Substitutions in a minibinder against Sutterella NapD

A histidine, flanked on its strand by a glutamate and an arginine, marks this site on the chaperone NapD from Sutterella. A helix and neighboring strands complete the surface facing the 87-residue binder. All structures here are computed models, so every effect on binding is a prediction rather than a measurement.

Target sequence: MNYSAILVIALPGRLQDVITAINRIEGVEAHISDPDSDRLICTIEAPTTDDEVRLFHRVAELDGVNDVSLIEHRLDLA

Starting binder: QNNSPFYGLSVEEIDFEGNIVYFRYYDEYTGEYYDVEYDIETKTLKLSEDFDEDILEVIESRQEVLASLGPDLLSQYVELMERILNR

Co-folded model of the target and the binder:
């Protein structure tokens, strides 16, 4: 399984809605939130890099999301 | 092509000591490793050697996002990733 960390910035007043929506996506989990800055750090867990990219874009397209940035990603090398 | 934020560079290790975060990156195409140090307080990178321009651009982009977090969020992020990477 590959792992990615992403920074999500929500629109003002939308952070909790975004957290709820993210946690419904299989393979994406919200871990750290900062309501004062509308920021959220999430992880993506997926079997391939193509799947990580797909999930990254799905998060970026969620209602209430302003921006998504890749922090890091890790290949699960056997 | 560099049209993906996940361009061919993955992190193998994240560790910290005091204000310094140590990263080891793996180049998925060449199999080479790159060691980087990030100083949380000064927000500066220290590279172990001259990197290829494409690799450096990716590392700097990712470190720019880390620098935007500020010290409290950055500390929490490092602890999260340490648990994930060491599982």

Each variant is made from the template, the best design so far, and compared with it. Substitutions are always in the binder.

1. F to R at position 6, and V to S at position 11. Loop residue F6 lies against target S4, E52, V53, F56, L70 and H73, while V11, on the first strand, touches target E72 and pairs backbones with H73. Once both substitutions are introduced, the predicted interaction is essentially unaltered, and the template stays. R6 only grazes target L70, but S11 keeps the pairing and hydrogen-bonds to E72, and binder Y7 reaches target S4 and E52. These gains may offset the lost ring.

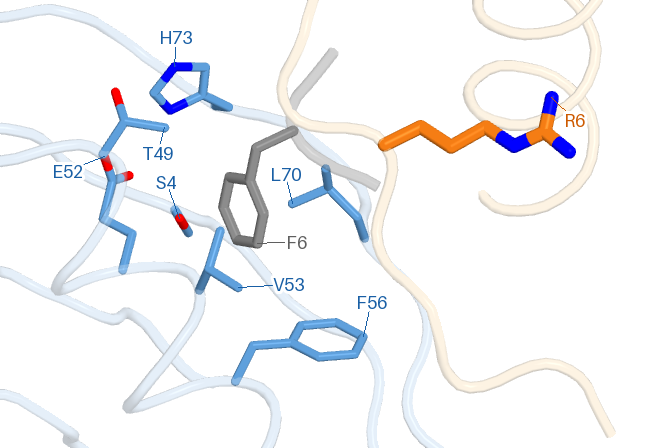
F to R at position 6 beside target E52, V53, F56, L70 and H73, with the old side chain gray, the new one orange and target residues blue. Throughout, dashed lines are the polar contacts of just the one model drawn; the text follows the consensus of the predictions, so the two can differ.

2. S to L at position 10. This first-strand serine rests against target H73, R74 and L75. The predicted effect on binding is detrimental, and S10 stays. Leucine touches only L75, and binder V11 loses its backbone pairing with target H73. The larger side chain probably keeps the strands from sitting closely together.

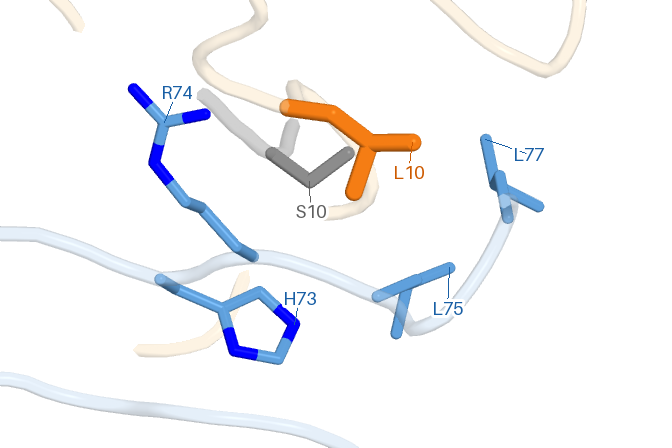
S to L at position 10, with target H73, R74, L75 and L77.

3. F to I at position 23, and Y to F at position 25, both on the second strand. F23 skims target E72, and Y25 hydrogen-bonds to it. The variant is predicted to bind about as well as the template and is not kept. Neither new residue makes a lasting contact, while binder L9 and V11 gain backbone bonds along target E72 to R74. The tyrosine's bond seems replaceable.

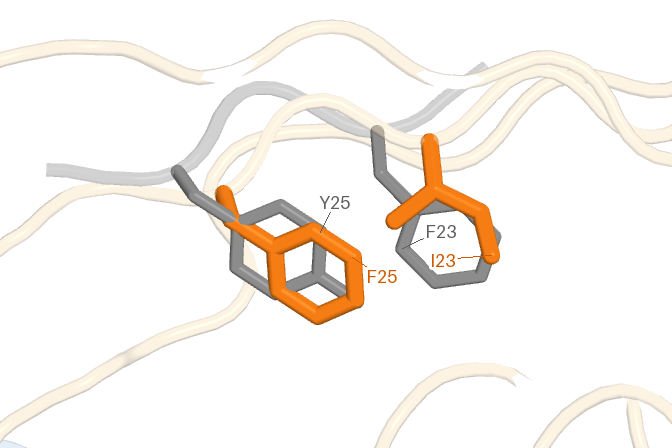
Y to F at position 25 and F to I at position 23, with the old binder overlaid on the new pose and no target residue near enough to draw.

4. L to E at position 73, and Q to Y at position 76, both in the second helix. L73 lies against target D34 and R39, and Q76 against I32. Predicted binding moves downward, so the template stays. E73 forms a salt bridge with target R39 and Y76 spreads over H31 to S33, but binder L66 leaves target I71 and binder E28 loses its hydrogen bond to H73. Those losses may outweigh the gains, though neither substitution is isolated.

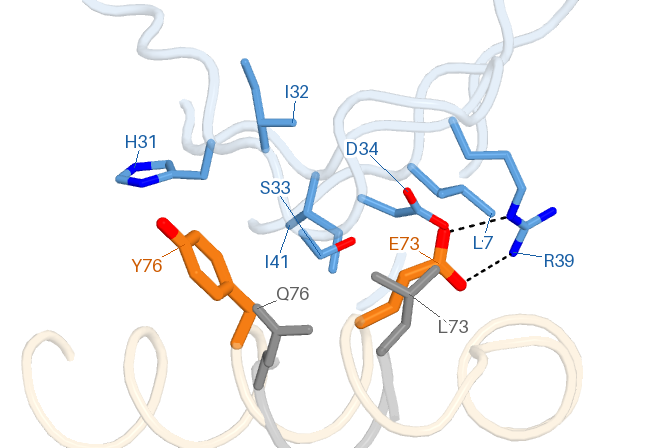
L to E at position 73 and Q to Y at position 76, with target H31, I32, S33, D34 and R39.

5. E to D at position 12. This first-strand residue has a backbone-mediated hydrogen bond with target R74. Next to the template, the variant is expected to bind about equally well, and E12 stays. The shorter acid only brushes target R74 and L77. Binder Y77 takes over from Y25 in hydrogen-bonding to target E72, so the changes may balance.

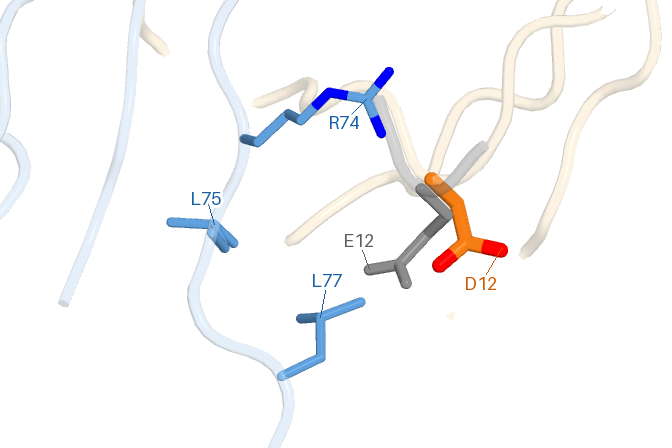
E to D at position 12, with target R74, L75 and L77.

6. V to M at position 65, and L to T at position 85. V65, in the first helix, sits against target L7 and S69, and L85, in the second, against R74. Carrying both, the design is predicted to be a weaker binder and is set aside. M65 extends to target I71 and T85 still touches R74, but binder Y25 and R62 no longer pack against target E72. Methionine may crowd the site, or threonine may support its helix poorly.

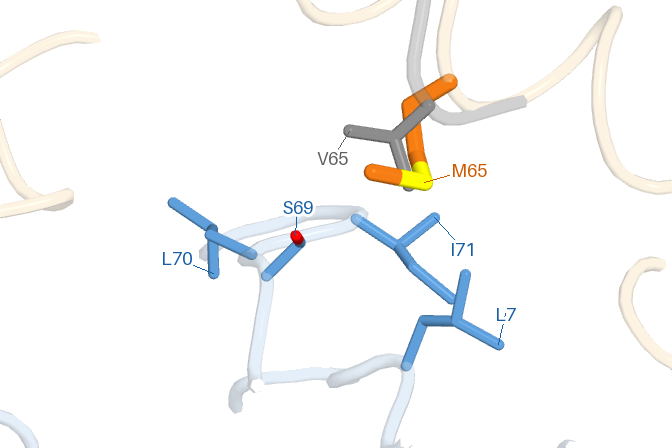
V to M at position 65, with target L7, S69, L70 and I71.

7. P to L at position 5, and L to A at position 80. Loop residue P5 touches target F56 and L70, and L80, in the second helix, covers H31 and I32. With these substitutions, the modeled interaction persists at about the same strength, and the template stays. L5 scarcely reaches target L70, and A80 keeps only I32. New backbone bonds from binder L9 to target H73 and from V11 to E72 may compensate.

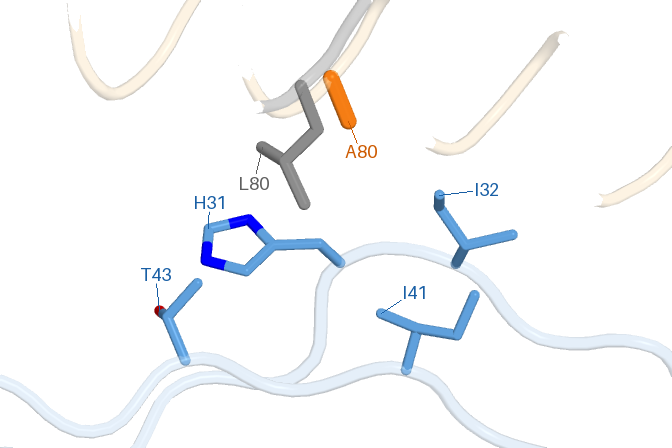
L to A at position 80, with target H31, I32, I41 and T43.

8. P to D at position 5, replacing the proline that meets target F56 and L70. The predicted effect is favorable, and this variant becomes the template. D5 itself hardly touches L70. Backbone pairing with target H73 passes from binder V11 to L9, and V11 now makes backbone bonds with E72 and R74. Removing proline may let the strand settle differently. Similar bonds appear in variants 3 and 7 without a net gain, however, so they cannot be the whole explanation.

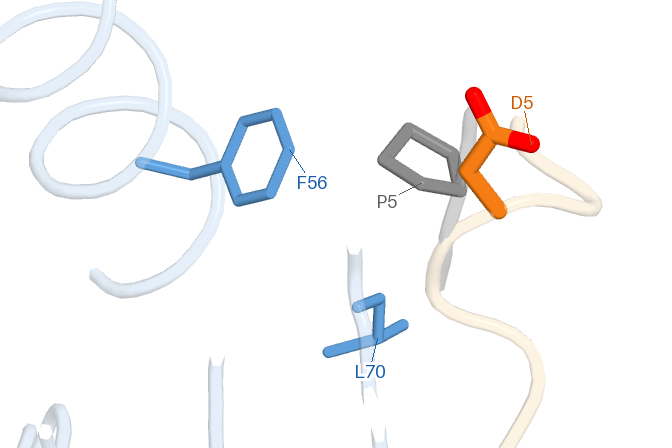
P to D at position 5, with target F56 and L70.

9. Q to S at position 1, and R to N at position 62. Terminal Q1 has no stable contact, and R62, in the first helix, now lies against target L70. The variant binds worse in the prediction and is dropped. S1 grazes target D50, while N62 trades the packing for a hydrogen bond to the backbone of I71. Losing arginine's long aliphatic stem is a plausible cost, though the pair is not separated.

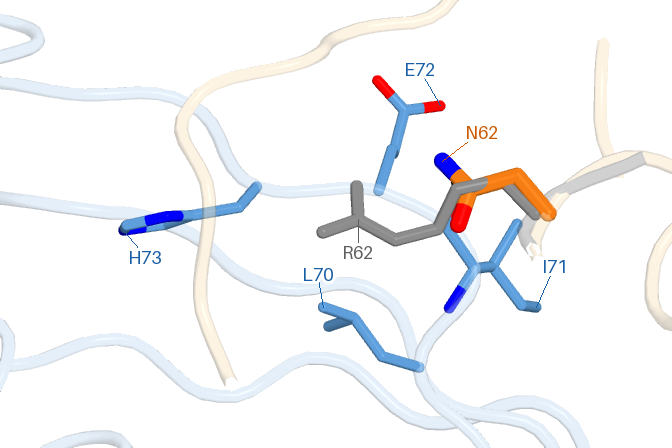
R to N at position 62, with target L70, I71, E72 and H73.

10. L to I at position 9, and D to P at position 50. L9, on the first strand, pairs backbones with target H73, while the binder's loop residue D50 makes no steady contact. Predicted binding shows no clear movement, and the template stays. I9 barely meets H73, P50 remains out of contact, and V11 loses its backbone bonds. New packing by binder Y7 against target T49 and V53 may make up the difference.

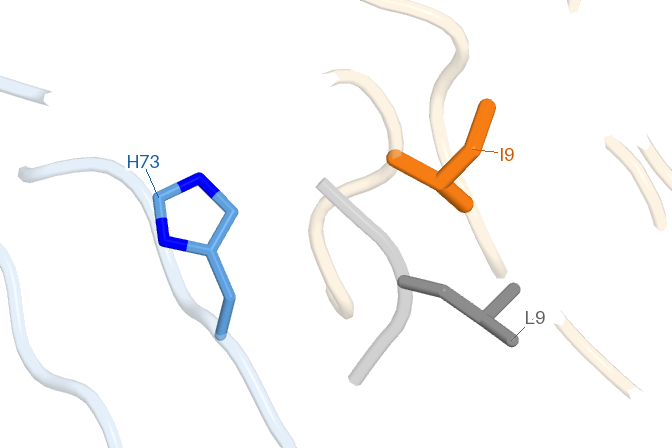
L to I at position 9, with target H73.

11. E to R at position 28, and Q to L at position 76. Loop residue E28 touches target R74 and L75, and Q76 touches I32. Next to the template, the variant is predicted to bind far worse and is discarded. L76 keeps I32, but R28 hydrogen-bonds to target T49, the pose shifts, and binder F6 leaves target E52, V53 and F56. Reversing the charge near target R74 is a possible cause, though the two substitutions are not tested apart.

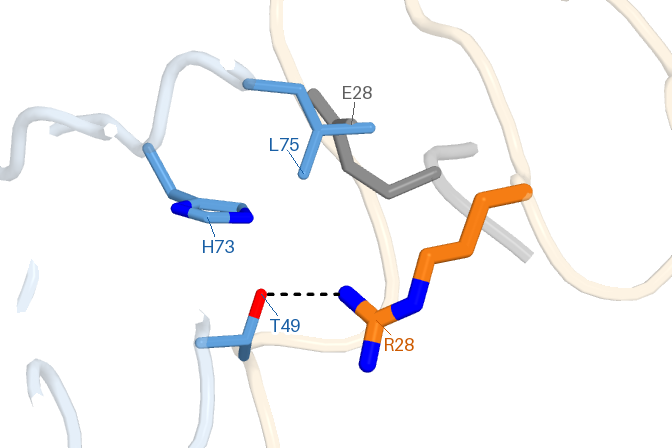
E to R at position 28, with target T49, H73 and L75 and the old binder overlaid on the new pose.

12. L to Y at position 73, where the template's leucine rests on target D34. Carrying tyrosine, the design is expected to be a much weaker binder, and L73 stays. Y73 adds target I32, but the pose shifts and binder F6 again loses target E52, V53 and F56. The ring probably needs more room than this spot offers, displacing contacts far from the substitution.

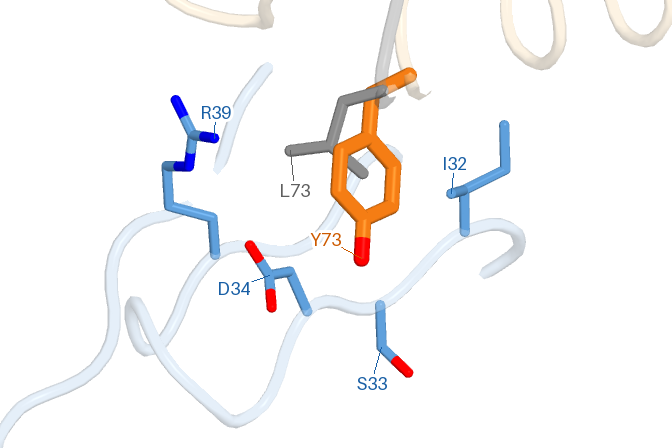
L to Y at position 73, with target I32, S33, D34 and R39.

13. V to L at position 11. V11 packs against target E72 and makes backbone bonds with E72 and R74. Once leucine is introduced, the predicted interaction weakens, so V11 stays. The bonds survive, but the packing on E72 goes, as does binder E28's contact with target R74. Serine keeps that packing in variant 1, suggesting that a compact side chain fits best here.

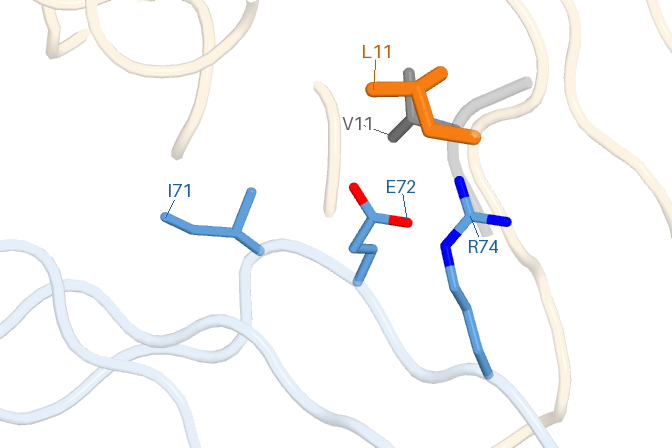
V to L at position 11, with target I71, E72 and R74.

14. N to R at position 3, and G to P at position 8, both in the opening loop. N3 brushes target V53, and G8 brushes H73. The computed effect on binding is favorable, and both substitutions enter the template. R3 has no steady contact in this model, but P8 rests on target L75 and binder E12 gains a salt bridge with R74. Proline may stiffen the approach to the strand, although the gain belongs to the pair.

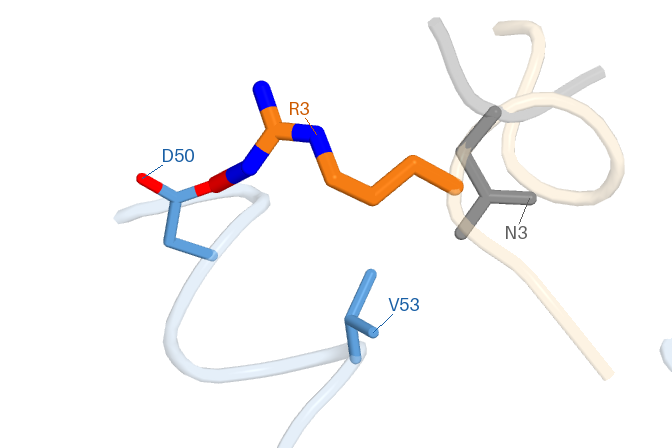
N to R at position 3, with target D50 and V53.

15. F to W at position 6, and L to I at position 9. F6 contacts target E52, V53, F56, L70 and H73, with a backbone-mediated bond to H73, and L9 pairs backbones with that histidine. The variant is predicted to bind better and becomes the template. W6 lacks the bond but keeps the packing and adds target S4 and T49. I9 preserves the pairing, and binder Y26 gains target L75 and L77. The larger indole plausibly fills the space between target helix and strand more fully, but it is not tested without I9.

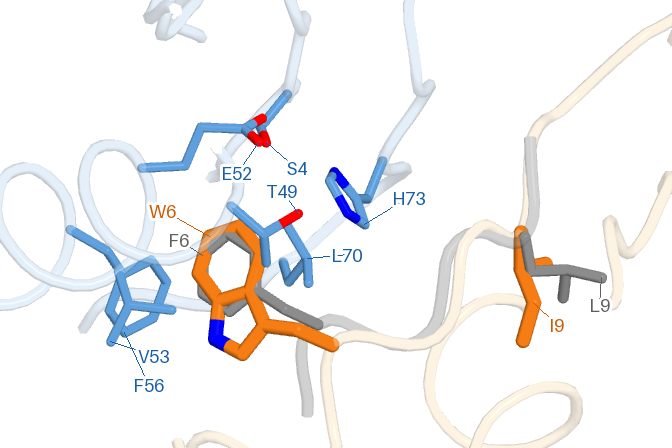
F to W at position 6 and L to I at position 9, with target S4, T49, E52, V53, F56, L70 and H73.

16. R to Y at position 62, and Y to H at position 77. R62 lies along target L70 and I71. Y77, in the second helix, covers target A5, I41 and I71 and hydrogen-bonds to E72. Predicted binding falls sharply, and the template stays. Y62 bonds to the I71 backbone but leaves L70, while H77 keeps the E72 bond but leaves A5 and I41. Binder P8 loses its packing and E12 its salt bridge. Poorer coverage of the nonpolar surface probably contributes, through either substitution or both.

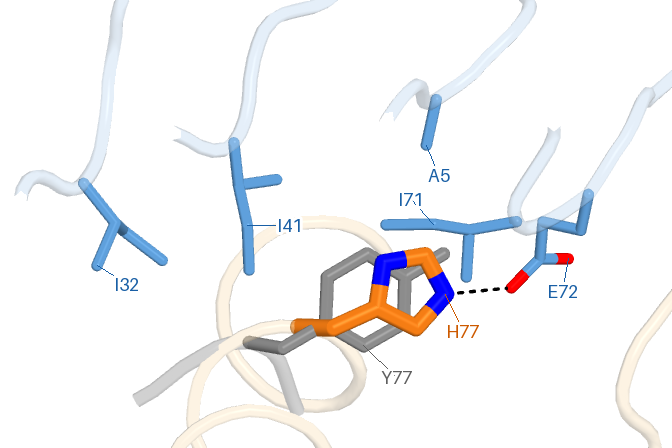
Y to H at position 77, with target A5, I32, I41, I71 and E72.

17. S to M at position 68, and L to P at position 80. S68, in the first helix, has a backbone-mediated bond with target R39, and L80 covers H31 and I32. Next to the template, modeled binding is far worse, and neither substitution is kept. M68 retains the bond, P80 touches only I32, and binder Y26 loses target L75 and L77. Alanine also gives up H31 in variant 7 with no net penalty, so proline's disruption of the helix is a likelier cause than that lost contact. A contribution from M68 remains possible.

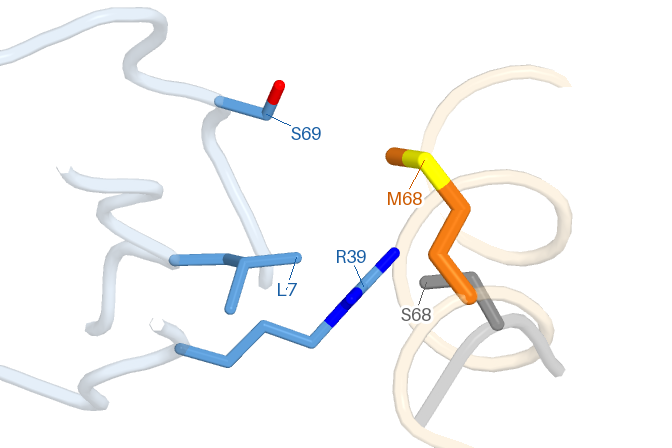
S to M at position 68, with target L7, R39 and S69.

The best design is variant 15, predicted to bind far better than the start and modeled with a confident interface. It carries R3, D5, W6, P8 and I9. In its final model, R3 lies against target T49 and V53 and forms a salt bridge with target D50.

Final binder: QNRSDWYPISVEEIDFEGNIVYFRYYDEYTGEYYDVEYDIETKTLKLSEDFDEDILEVIESRQEVLASLGPDLLSQYVELMERILNR

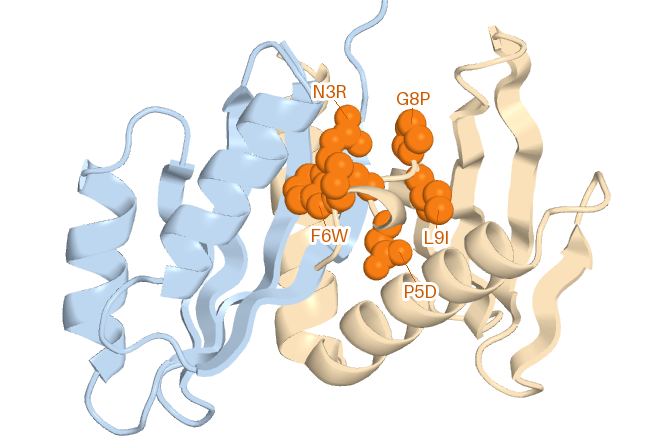
The final complex, with the target pale blue, the binder pale orange and side chains that differ from the start as orange spheres.

The predictions favor a binder that runs a strand along target E72, H73 and R74, making backbone bonds through positions 9 and 11. They prefer compact side chains at 10 and 11, with a glutamate at 12 within reach of target R74. In the preceding loop, they favor aspartate over proline at 5, arginine at 3 together with proline at 8, and, alongside isoleucine at 9, tryptophan at 6 against target V53, F56 and L70.

On the binder's helices, the favored designs keep R62, V65, L66, L69 and Y77 over the largely nonpolar surface of target A5, L7, I41, L70 and I71, with a leucine at 73 beside target D34. The predictions argue against leucine at 10 or 11 and tyrosine at 73. Less certainly, since these come from paired substitutions, they disfavor arginine at 28, histidine at 77, proline at 80, and asparagine or tyrosine at 62. An added local contact is worth little in these models when it unseats the rest of the interface.